# A nanobody against CutA, edit by edit

How does a binder grip a surface that mixes charge with grease? This site on CutA, a divalent-cation tolerance protein from Rhodocyclales, sets acidic side chains among aromatic and aliphatic ones. Charges need partners to repay the water they lose, while nonpolar surfaces need a close fit.

Target sequence: MTTQLVLTTAPDTELADRLAHELIANGLAACVKQFAPCQSTYRWQGQIERTTEIPLVIVTDDTRYPELEAWLKAAHPYDLPEILAIPCTGGHPGYLAWASNCTRAPT

Starting nanobody: EVQLVESGGGLVQPGGSLRLSCVGSGRTLSKLATGWYRQAPGQEPEFLARIYIDGSTYYADSVKGRFTISRDLAKSTVYLQMDYLKPEDTAVYYCNAILTDTPGAAWGQGTQVTVSS

Backbone model:
């Protein structure tokens, strides 16, 4: 089992709060960090666009990531939401154990 | 490009009612989830209500039972009916729309609501 950081964004604070709450409530994340708003710069239909989004960092277990991804796709308002997983190559052992317990399916 | 304009704010006595309007242009509201926020001076913005693409609604506990969100897709307009207004409801009210095919949300410029005797 490997702890993963999953990056996504939300269009406003209510969606950020709701996604964070539901990820925790469903046992798909140990923690969700909601950051200050950022500017996203991207190309859309030939034009460079800018918009404000709220970055989220989700702490989860790699064994739960497929279910987390599917849940985010269904719950997220975007047609193509940003969902990027980064494996942790190390960490405080107590924190890693806690994160795994938070995301472990009940037996 | 989406443009949102709020209207219907003003001065009202406690216990009164107001109906705010959010008129959208550039895209149809049928592809947008539209919500209302408010912000009093020196406070963080507070979510009030949202109407989703399928017409379902969600309300913050602080306004549930007093505020009603609705829409008229033919007029490209979302409404916030505010009943039993209290002085604590005094704020600038903003609507936003969540774009599904691009990142972010569009925001209006706000309309002032003042509840005072």
């Amino acid at each position: 089992m490997t702890t993963q950081l999953v990056l996504t964004t939300a269009p406003d604070t209510e969606l950020a709060d709701r996604l964070a709450h539901e990820l925790i409530a469903n046992g798909l994340a140990a923690c969700v960090k909601q950051f200050a708003p950022c500017q996203s710069t991207y190309r859309w239909q030939g034009q460079i666009e800018r918009t404000t989004e709220i970055p989220l960092v989700i702490v989860t277990d790699d064994t739960r990531y497929p279910e987390l991804e599917a849940w985010l796709k269904a719950a997220h308002p975007y047609d193509l939401p940003e969902i990027l997983a980064i494996p942790c190559t190390g960490g405080h052992p107590g924190y890693l154990a806690w994160a795994s317990n938070c995301t472990r399916a009940p037996t | 490009e989406v443009q949102l304009v709020e209207s219907g704010g003003g001065l009202v006595q406690p216990g009164g009612s107001l109906r705010l309007s959010c008129v959208g242009s550039g895209r149809t509201l049928s592809k947008l989830a539209t919500g209302w926020y408010r912000q009093a001076p020196g406070q963080e913005p507070e979510f009030l209500a949202r109407i989703y693409i399928d017409g379902s609604t969600y309300y913050a506990d602080s306004v549930k039972g007093r505020f009603t969100i609705s829409r008229d897709l033919a007029k490209s307009t979302v409404y916030l009916q505010m009943d039993y207004l209290k002085p604590e409801d005094t704020a600038v009210y903003y609507c936003n729309a969540i774009l599904t095919d691009t990142p972010g949300a569009a925001w209006g410029q706000g309309t002032q609501v003042t509840v005072s005797s």

Every structure and verdict here reflects a computer model's picture of the interface, and none comes from an experiment. Numbering runs sequentially along each chain, without an antibody scheme. Edited residues belong to the binder, and the residues they touch belong to the target. Each mutant is made from the baseline, the best design so far, and compared with it.

## Alanine 105 to aspartate

Ala105, in the binder's CDR3 loop, only grazes Pro11 and Thr51. Is aspartate likely to reinforce the interaction?

Prediction: No, it likely leaves the strength about as is. The nanobody adopts a different pose, with Asp105 forming a salt bridge to Arg64, so this says little about the original site. The baseline stays.

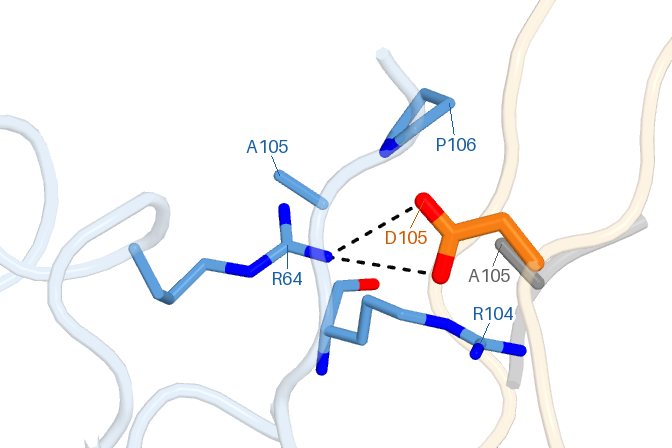
Alanine 105 to aspartate near target Arg64, with the old binder laid onto the new pose (old side chain gray, new orange, target blue). Dashes in these pictures mark polar contacts in a single prediction; only those that persist from model to model count as bonds in the text.

## Glycine 104 to aspartate

Gly104, in CDR3, hydrogen-bonds through its backbone to Tyr78. Is the aspartate mutant an improvement or a regression?

Prediction: A large regression, with no reliable placement on the target. Glycine may fit a space or backbone bend that larger residues cannot.

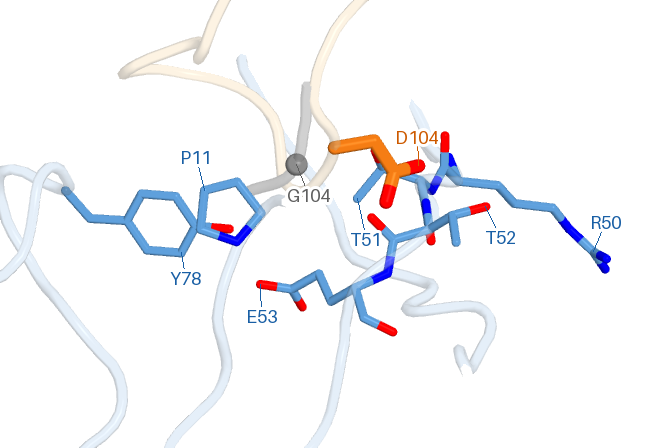
Glycine 104 to aspartate, laid onto the baseline pose near target Thr51, Glu53 and Tyr78.

## Tyrosine 58 to glutamine, leucine 99 to isoleucine

Tyr58 in CDR2 rests against Arg18, while Leu99 in CDR3 brushes Tyr78. Any binding benefit from glutamine and isoleucine?

Prediction: None. The pair is a serious liability, and docking becomes uncertain. Losing a ring against arginine could matter, as could a branch near the loop's backbone; the effects cannot be separated.

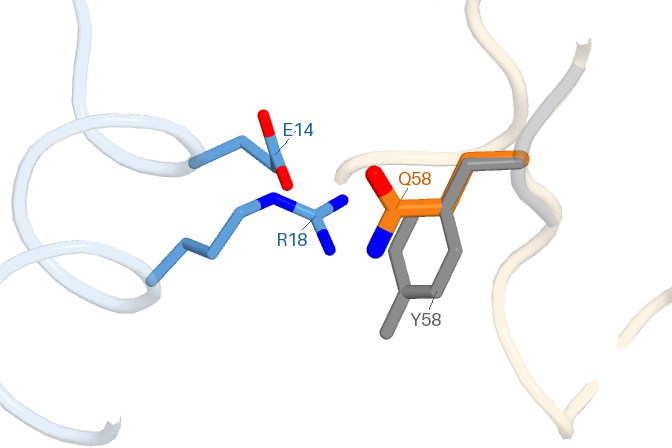
Tyrosine 58 to glutamine, laid onto the baseline pose near target Glu14 and Arg18.

## Threonine 100 to isoleucine, glycine 104 to leucine

Thr100 in CDR3 shares a backbone hydrogen bond with Asp79, and Gly104 bonds to Tyr78. Are isoleucine and leucine likely to strengthen the interaction?

Prediction: No, they likely undermine it badly, leaving no dependable pose. Crowding at 104 is plausible, but either edit could contribute.

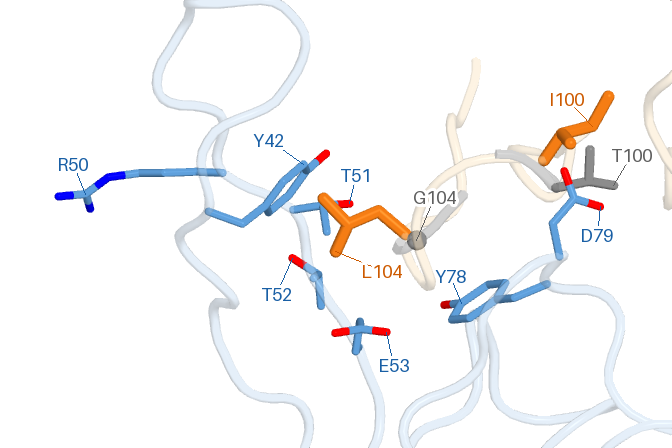
Threonine 100 to isoleucine and glycine 104 to leucine, laid onto the baseline pose near target Tyr78 and Asp79.

## Aspartate 101 to serine

Asp101, in CDR3, makes only glancing contact with Trp44 and Asp79. Does serine move binding forward or back?

Prediction: Far back, with no convincing complex. Such faint contacts do not explain the loss; perhaps aspartate helps shape its own loop.

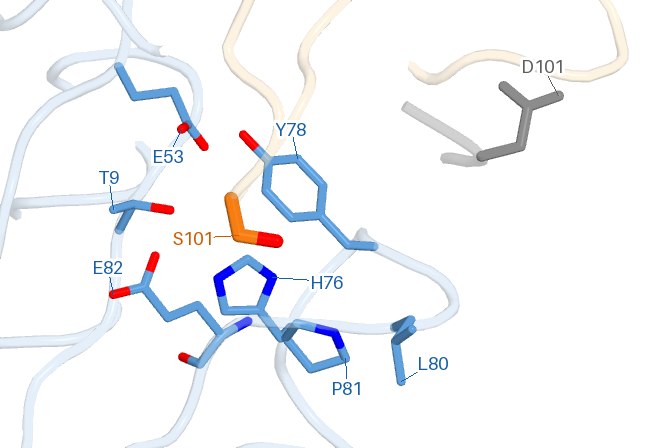
Aspartate 101 to serine, laid onto the baseline pose near target Tyr78 and Leu80.

## Arginine 50 to valine, asparagine 96 to histidine

Arg50 in CDR2 forms salt bridges with Asp12 and Glu14 and touches Leu15. Asn96 in CDR3 also hydrogen-bonds to Asp12. Anything to gain from valine and histidine?

Prediction: Nothing. They do severe harm, and the model cannot settle on a pose. Stripping the acids of their positive partner is a likely cause, though histidine may share the blame.

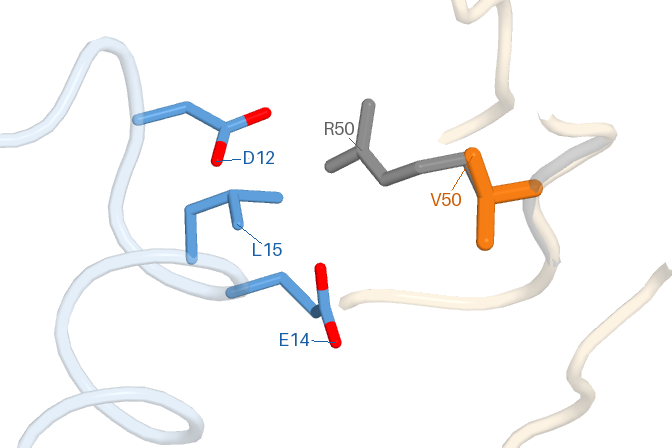
Arginine 50 to valine, laid onto the baseline pose near target Asp12, Glu14 and Leu15.

## Threonine 102 to arginine

Thr102, in CDR3, lies against Tyr42 and Trp44 on the target's strands. Is arginine likely to reinforce the interaction?

Prediction: Yes, likely reinforced. Arg102 keeps contact with Trp44 and reaches Glu49, forming a salt bridge. Its long stem and charged tip seem suited to a ring with an acid nearby. This mutant becomes the baseline.

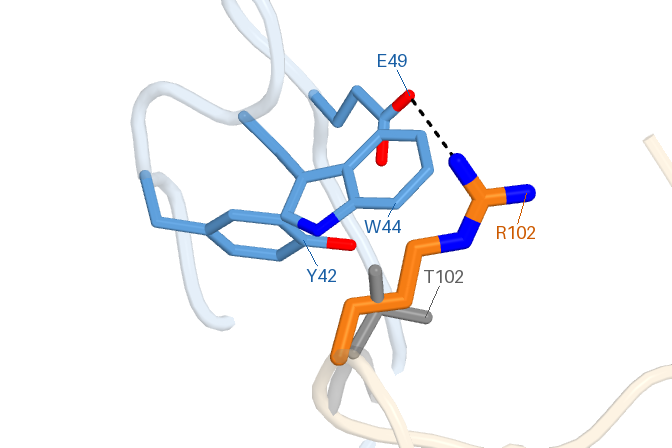
Threonine 102 to arginine, with target Tyr42, Trp44 and Glu49.

## Tyrosine 52 to threonine, threonine 100 to lysine

Tyr52 in CDR2 hydrogen-bonds to Arg18, and Thr100 holds Asp79 backbone to backbone. With threonine and lysine in their places, improvement or regression?

Prediction: A steep regression, without a trustworthy pose. Threonine may be too short to reach the target's helix, or lysine may disturb CDR3.

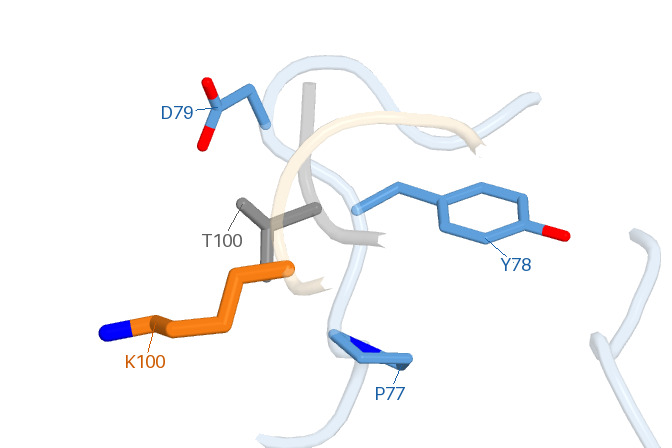
Threonine 100 to lysine, with target Pro77, Tyr78 and Asp79.

## Arginine 102 to asparagine

Arg102 leans on Trp44 and pairs with Glu49. Any binding benefit from asparagine?

Prediction: None. It is a major liability, and the binding geometry becomes uncertain. A short, neutral amide probably offers neither the reach to the acid nor much nonpolar surface for the ring.

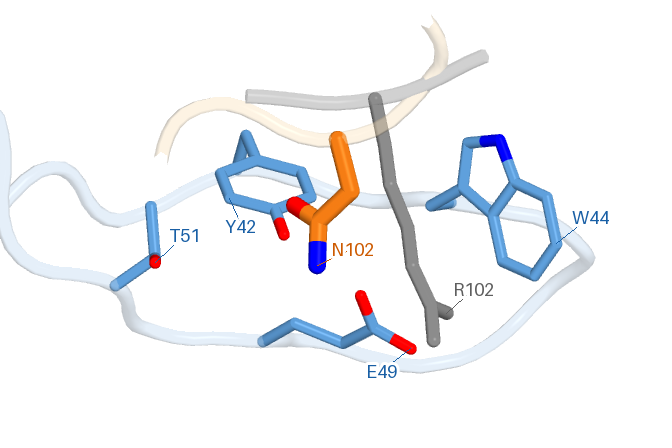
Arginine 102 to asparagine, laid onto the baseline pose near target Tyr42, Trp44 and Glu49.

## Threonine 100 to serine, proline 103 to arginine

Thr100 bonds to Asp79's backbone, while Pro103 in CDR3 nestles among Tyr42, Glu53 and Tyr78. Are serine and arginine likely to tighten the interaction?

Prediction: No, they likely weaken it greatly. Ser100 keeps the backbone bond and adds a hydrogen bond to Asp79, and Arg103 forms a salt bridge with Glu49. But proline's contacts vanish and the pose shifts: the binder's framework Tyr37 trades Asp12 and Thr13 for closer contact with Glu14. The new polar bonds apparently cannot repay the disturbed fit.

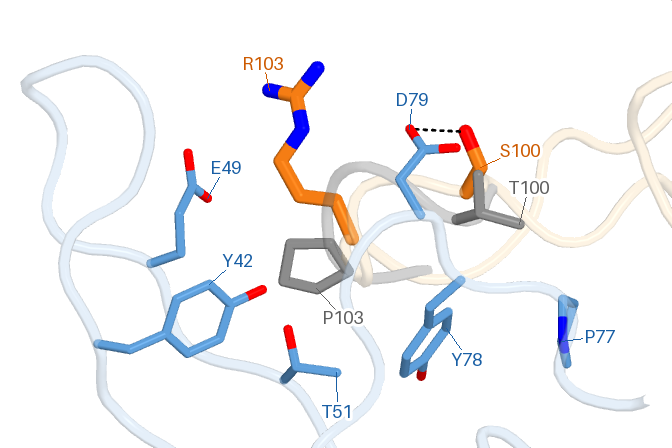
Threonine 100 to serine and proline 103 to arginine near target Glu49 and Asp79, with the old binder laid onto the new pose.

## Proline 103 to alanine

Pro103 sits against Tyr42, Glu53 and Tyr78, and this time it changes alone. Is alanine a step up or down?

Prediction: A long step down, with no assured docking. Proline's ring both stiffens the backbone and fits against aromatic faces, and alanine probably replaces neither function.

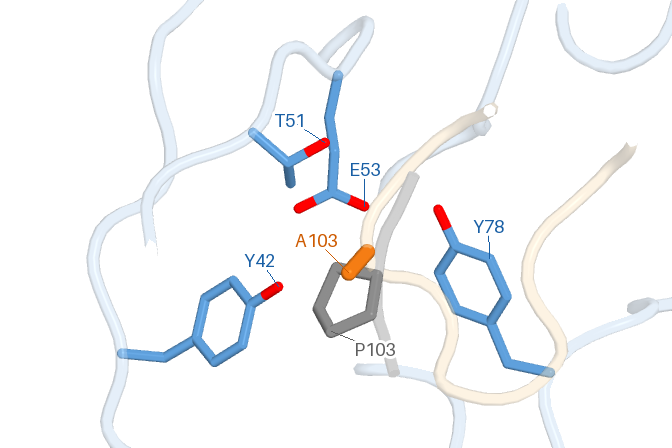
Proline 103 to alanine, laid onto the baseline pose near target Tyr42, Glu53 and Tyr78.

## Glycine 104 to methionine

Gly104 meets Tyr78 through backbone alone. Does binding profit from methionine's flexible, uncharged side chain?

Prediction: No, it suffers heavily, and the pose is unresolved. Since aspartate also fares poorly, the trouble seems to lie in adding a side chain, whether charged or not.

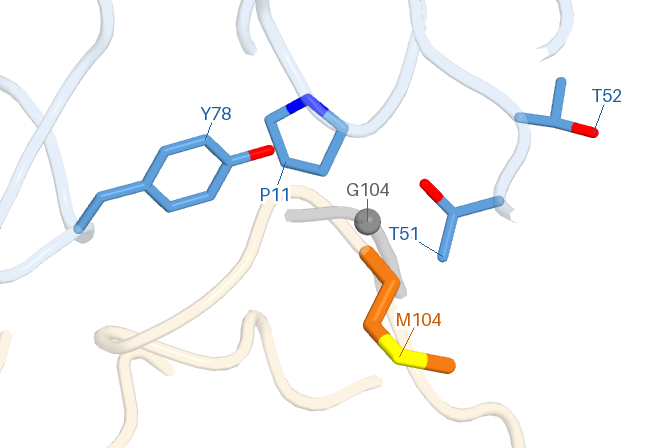
Glycine 104 to methionine, with target Pro11, Thr51 and Tyr78.

## Threonine 100 to aspartate, glycine 104 to asparagine

Thr100 and Gly104 fasten CDR3's backbone to Asp79 and Tyr78, respectively. Are aspartate and asparagine likely to reinforce that hold?

Prediction: No, they likely undermine it severely, and no credible pose emerges. Asp100 could repel Asp79, though losing the glycine may be enough.

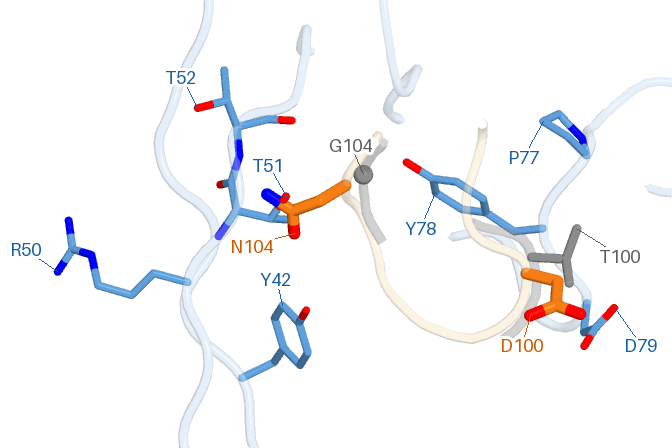
Threonine 100 to aspartate and glycine 104 to asparagine, laid onto the baseline pose near target Tyr78 and Asp79.

## Proline 103 to asparagine

Pro103 fills the space by Tyr42, Glu53 and Tyr78. Is asparagine, which could hydrogen-bond to them, an improvement or a regression?

Prediction: A large regression, with placement left in doubt. As with alanine, the missing ring is the likely cause.

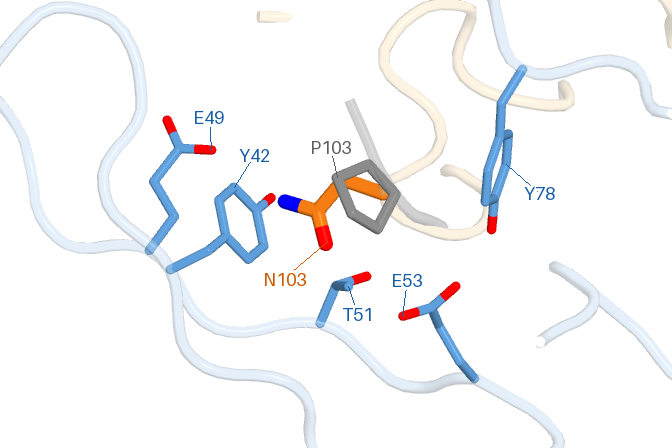
Proline 103 to asparagine, laid onto the baseline pose near target Tyr42, Glu53 and Tyr78.

## Arginine 102 to lysine

Arg102 touches Trp44 and forms a salt bridge with Glu49. Any binding benefit from lysine?

Prediction: No benefit, no harm. Lys102 preserves both the Trp44 contact and the salt bridge, suggesting that length and positive charge matter more than arginine's particular tip. The baseline keeps arginine.

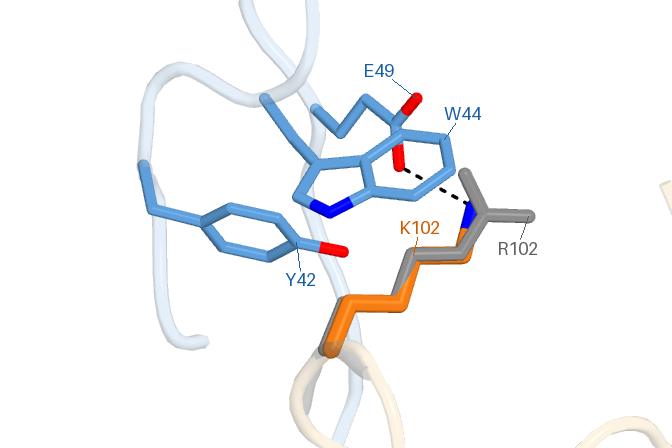
Arginine 102 to lysine, with target Tyr42, Trp44 and Glu49.

## Tyrosine 52 to tryptophan, leucine 99 to tyrosine

Tyr52 hydrogen-bonds to Arg18, and Leu99 skims Tyr78. Are tryptophan and tyrosine likely to strengthen the interaction?

Prediction: Yes, likely strengthened. Trp52 gives up the hydrogen bond and settles against Leu15, while Tyr99 lightly touches Pro77 and Tyr78. Covering more nonpolar surface may explain the gain, but neither edit can claim it alone. Both enter the baseline.

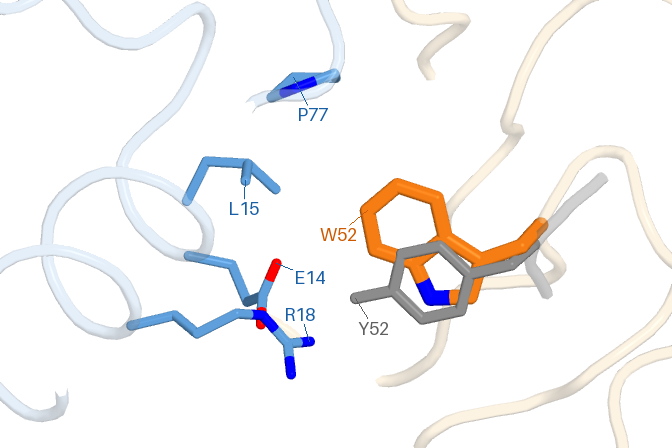
Tyrosine 52 to tryptophan, with target Glu14, Leu15, Arg18 and Pro77.

## Aspartate 101 to glycine

Asp101 has little contact beyond brushing Trp44 and Asp79. Does the glycine mutant improve on the baseline or fall behind?

Prediction: It falls far behind and finds no secure pose. This echoes serine and supports a role in loop shape, although the contacts give no explanation.

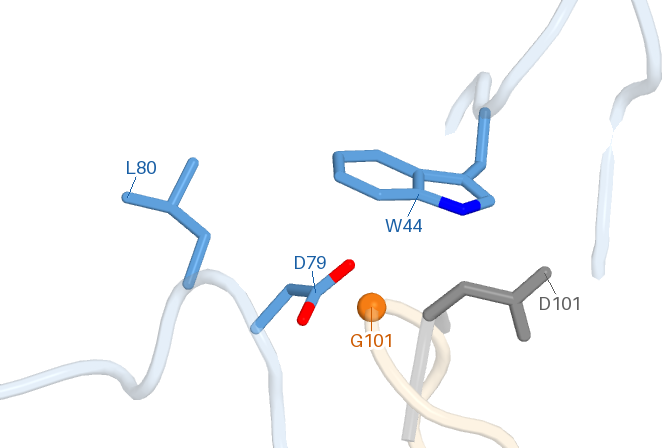
Aspartate 101 to glycine, with target Trp44, Asp79 and Leu80.

## Alanine 105 to valine

Ala105 hardly reaches Pro11 and Thr51. Any advantage in the larger valine?

Prediction: None. It is a heavy liability. Val105 does press against Pro11, and the binder's Pro103 gains a backbone hydrogen bond to Tyr42. However, Pro103 loses Glu53, the binder's Ile98 loses Leu15, and its Arg50 comes near the like-charged Arg18. Extra bulk may strain this pose; the aspartate mutant binds in a different one.

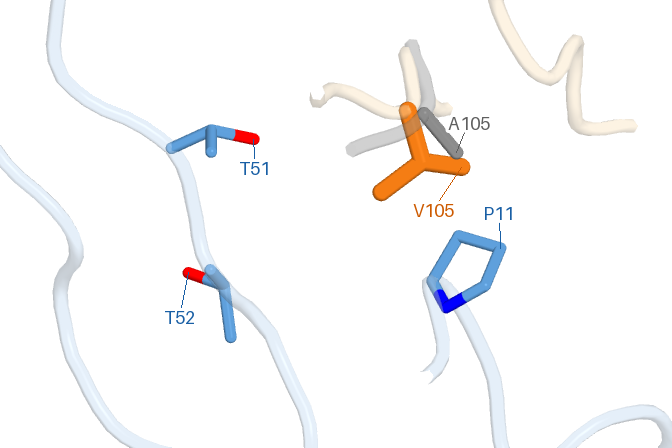
Alanine 105 to valine, with target Pro11, Thr51 and Thr52.

## Arginine 102 to valine

In the current baseline, Arg102 lies against Tyr42 and Trp44, with no salt bridge to Glu49 modelled. Is valine likely to reinforce the interaction?

Prediction: No, likely undermined, though less severely than with asparagine. Val102 touches the same rings, so the contacts do not explain the drop. Arginine's length or its attraction to nearby acid may still help.

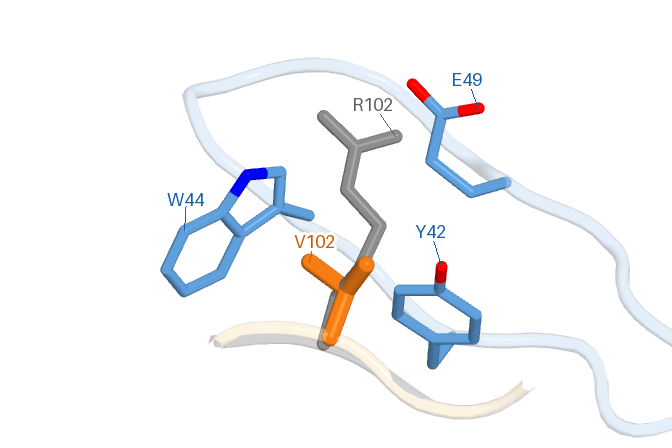
Arginine 102 to valine, with target Tyr42, Trp44 and Glu49.

## The best design

The best design carries threonine 102 to arginine, tyrosine 52 to tryptophan and leucine 99 to tyrosine. It is predicted to bind far better than the starting nanobody, and its interface is modelled with confidence, although the binder's Glu1 lies near the target's like-charged Glu49.

Final sequence: EVQLVESGGGLVQPGGSLRLSCVGSGRTLSKLATGWYRQAPGQEPEFLARIWIDGSTYYADSVKGRFTISRDLAKSTVYLQMDYLKPEDTAVYYCNAIYTDRPGAAWGQGTQVTVSS

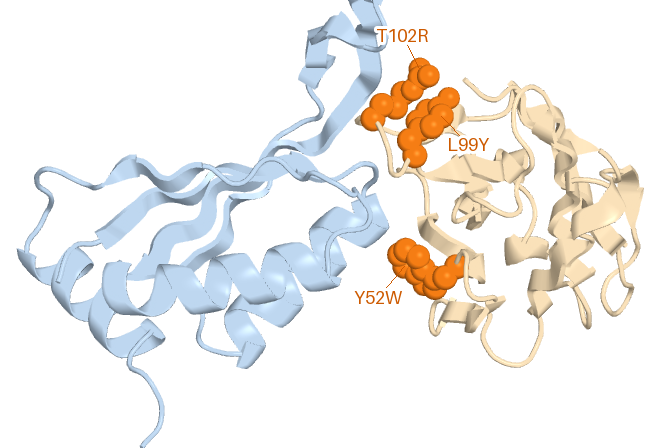
The final complex, with target pale blue, binder pale orange and side chains that differ from the start as orange spheres.

## What does this target want?

Around the target's Asp12, Thr13 and Glu14, the predictions favor positive charge and hydrogen bonding, supplied by the binder's Arg50, Tyr37 and Asn96. The binder's Phe47 and Tyr58 cover Glu14, with Tyr58 also meeting Arg18, and its Trp52 and Ile98 lie against Leu15. None of these is tested alone, and Trp52 is favored only in company with Tyr99.

The clearest preferences lie in the binder's CDR3: aspartate at 101, a long positive side chain at 102, proline at 103 and glycine at 104. This stretch meets the target's Tyr42, Trp44 and Tyr78, while the binder's Thr100 bonds to the backbone of Asp79.

The predictions argue against short, neutral residues at 102, valine at 105, and replacing Asp101, Pro103 or Gly104, even when the substitution offers an attractive new contact.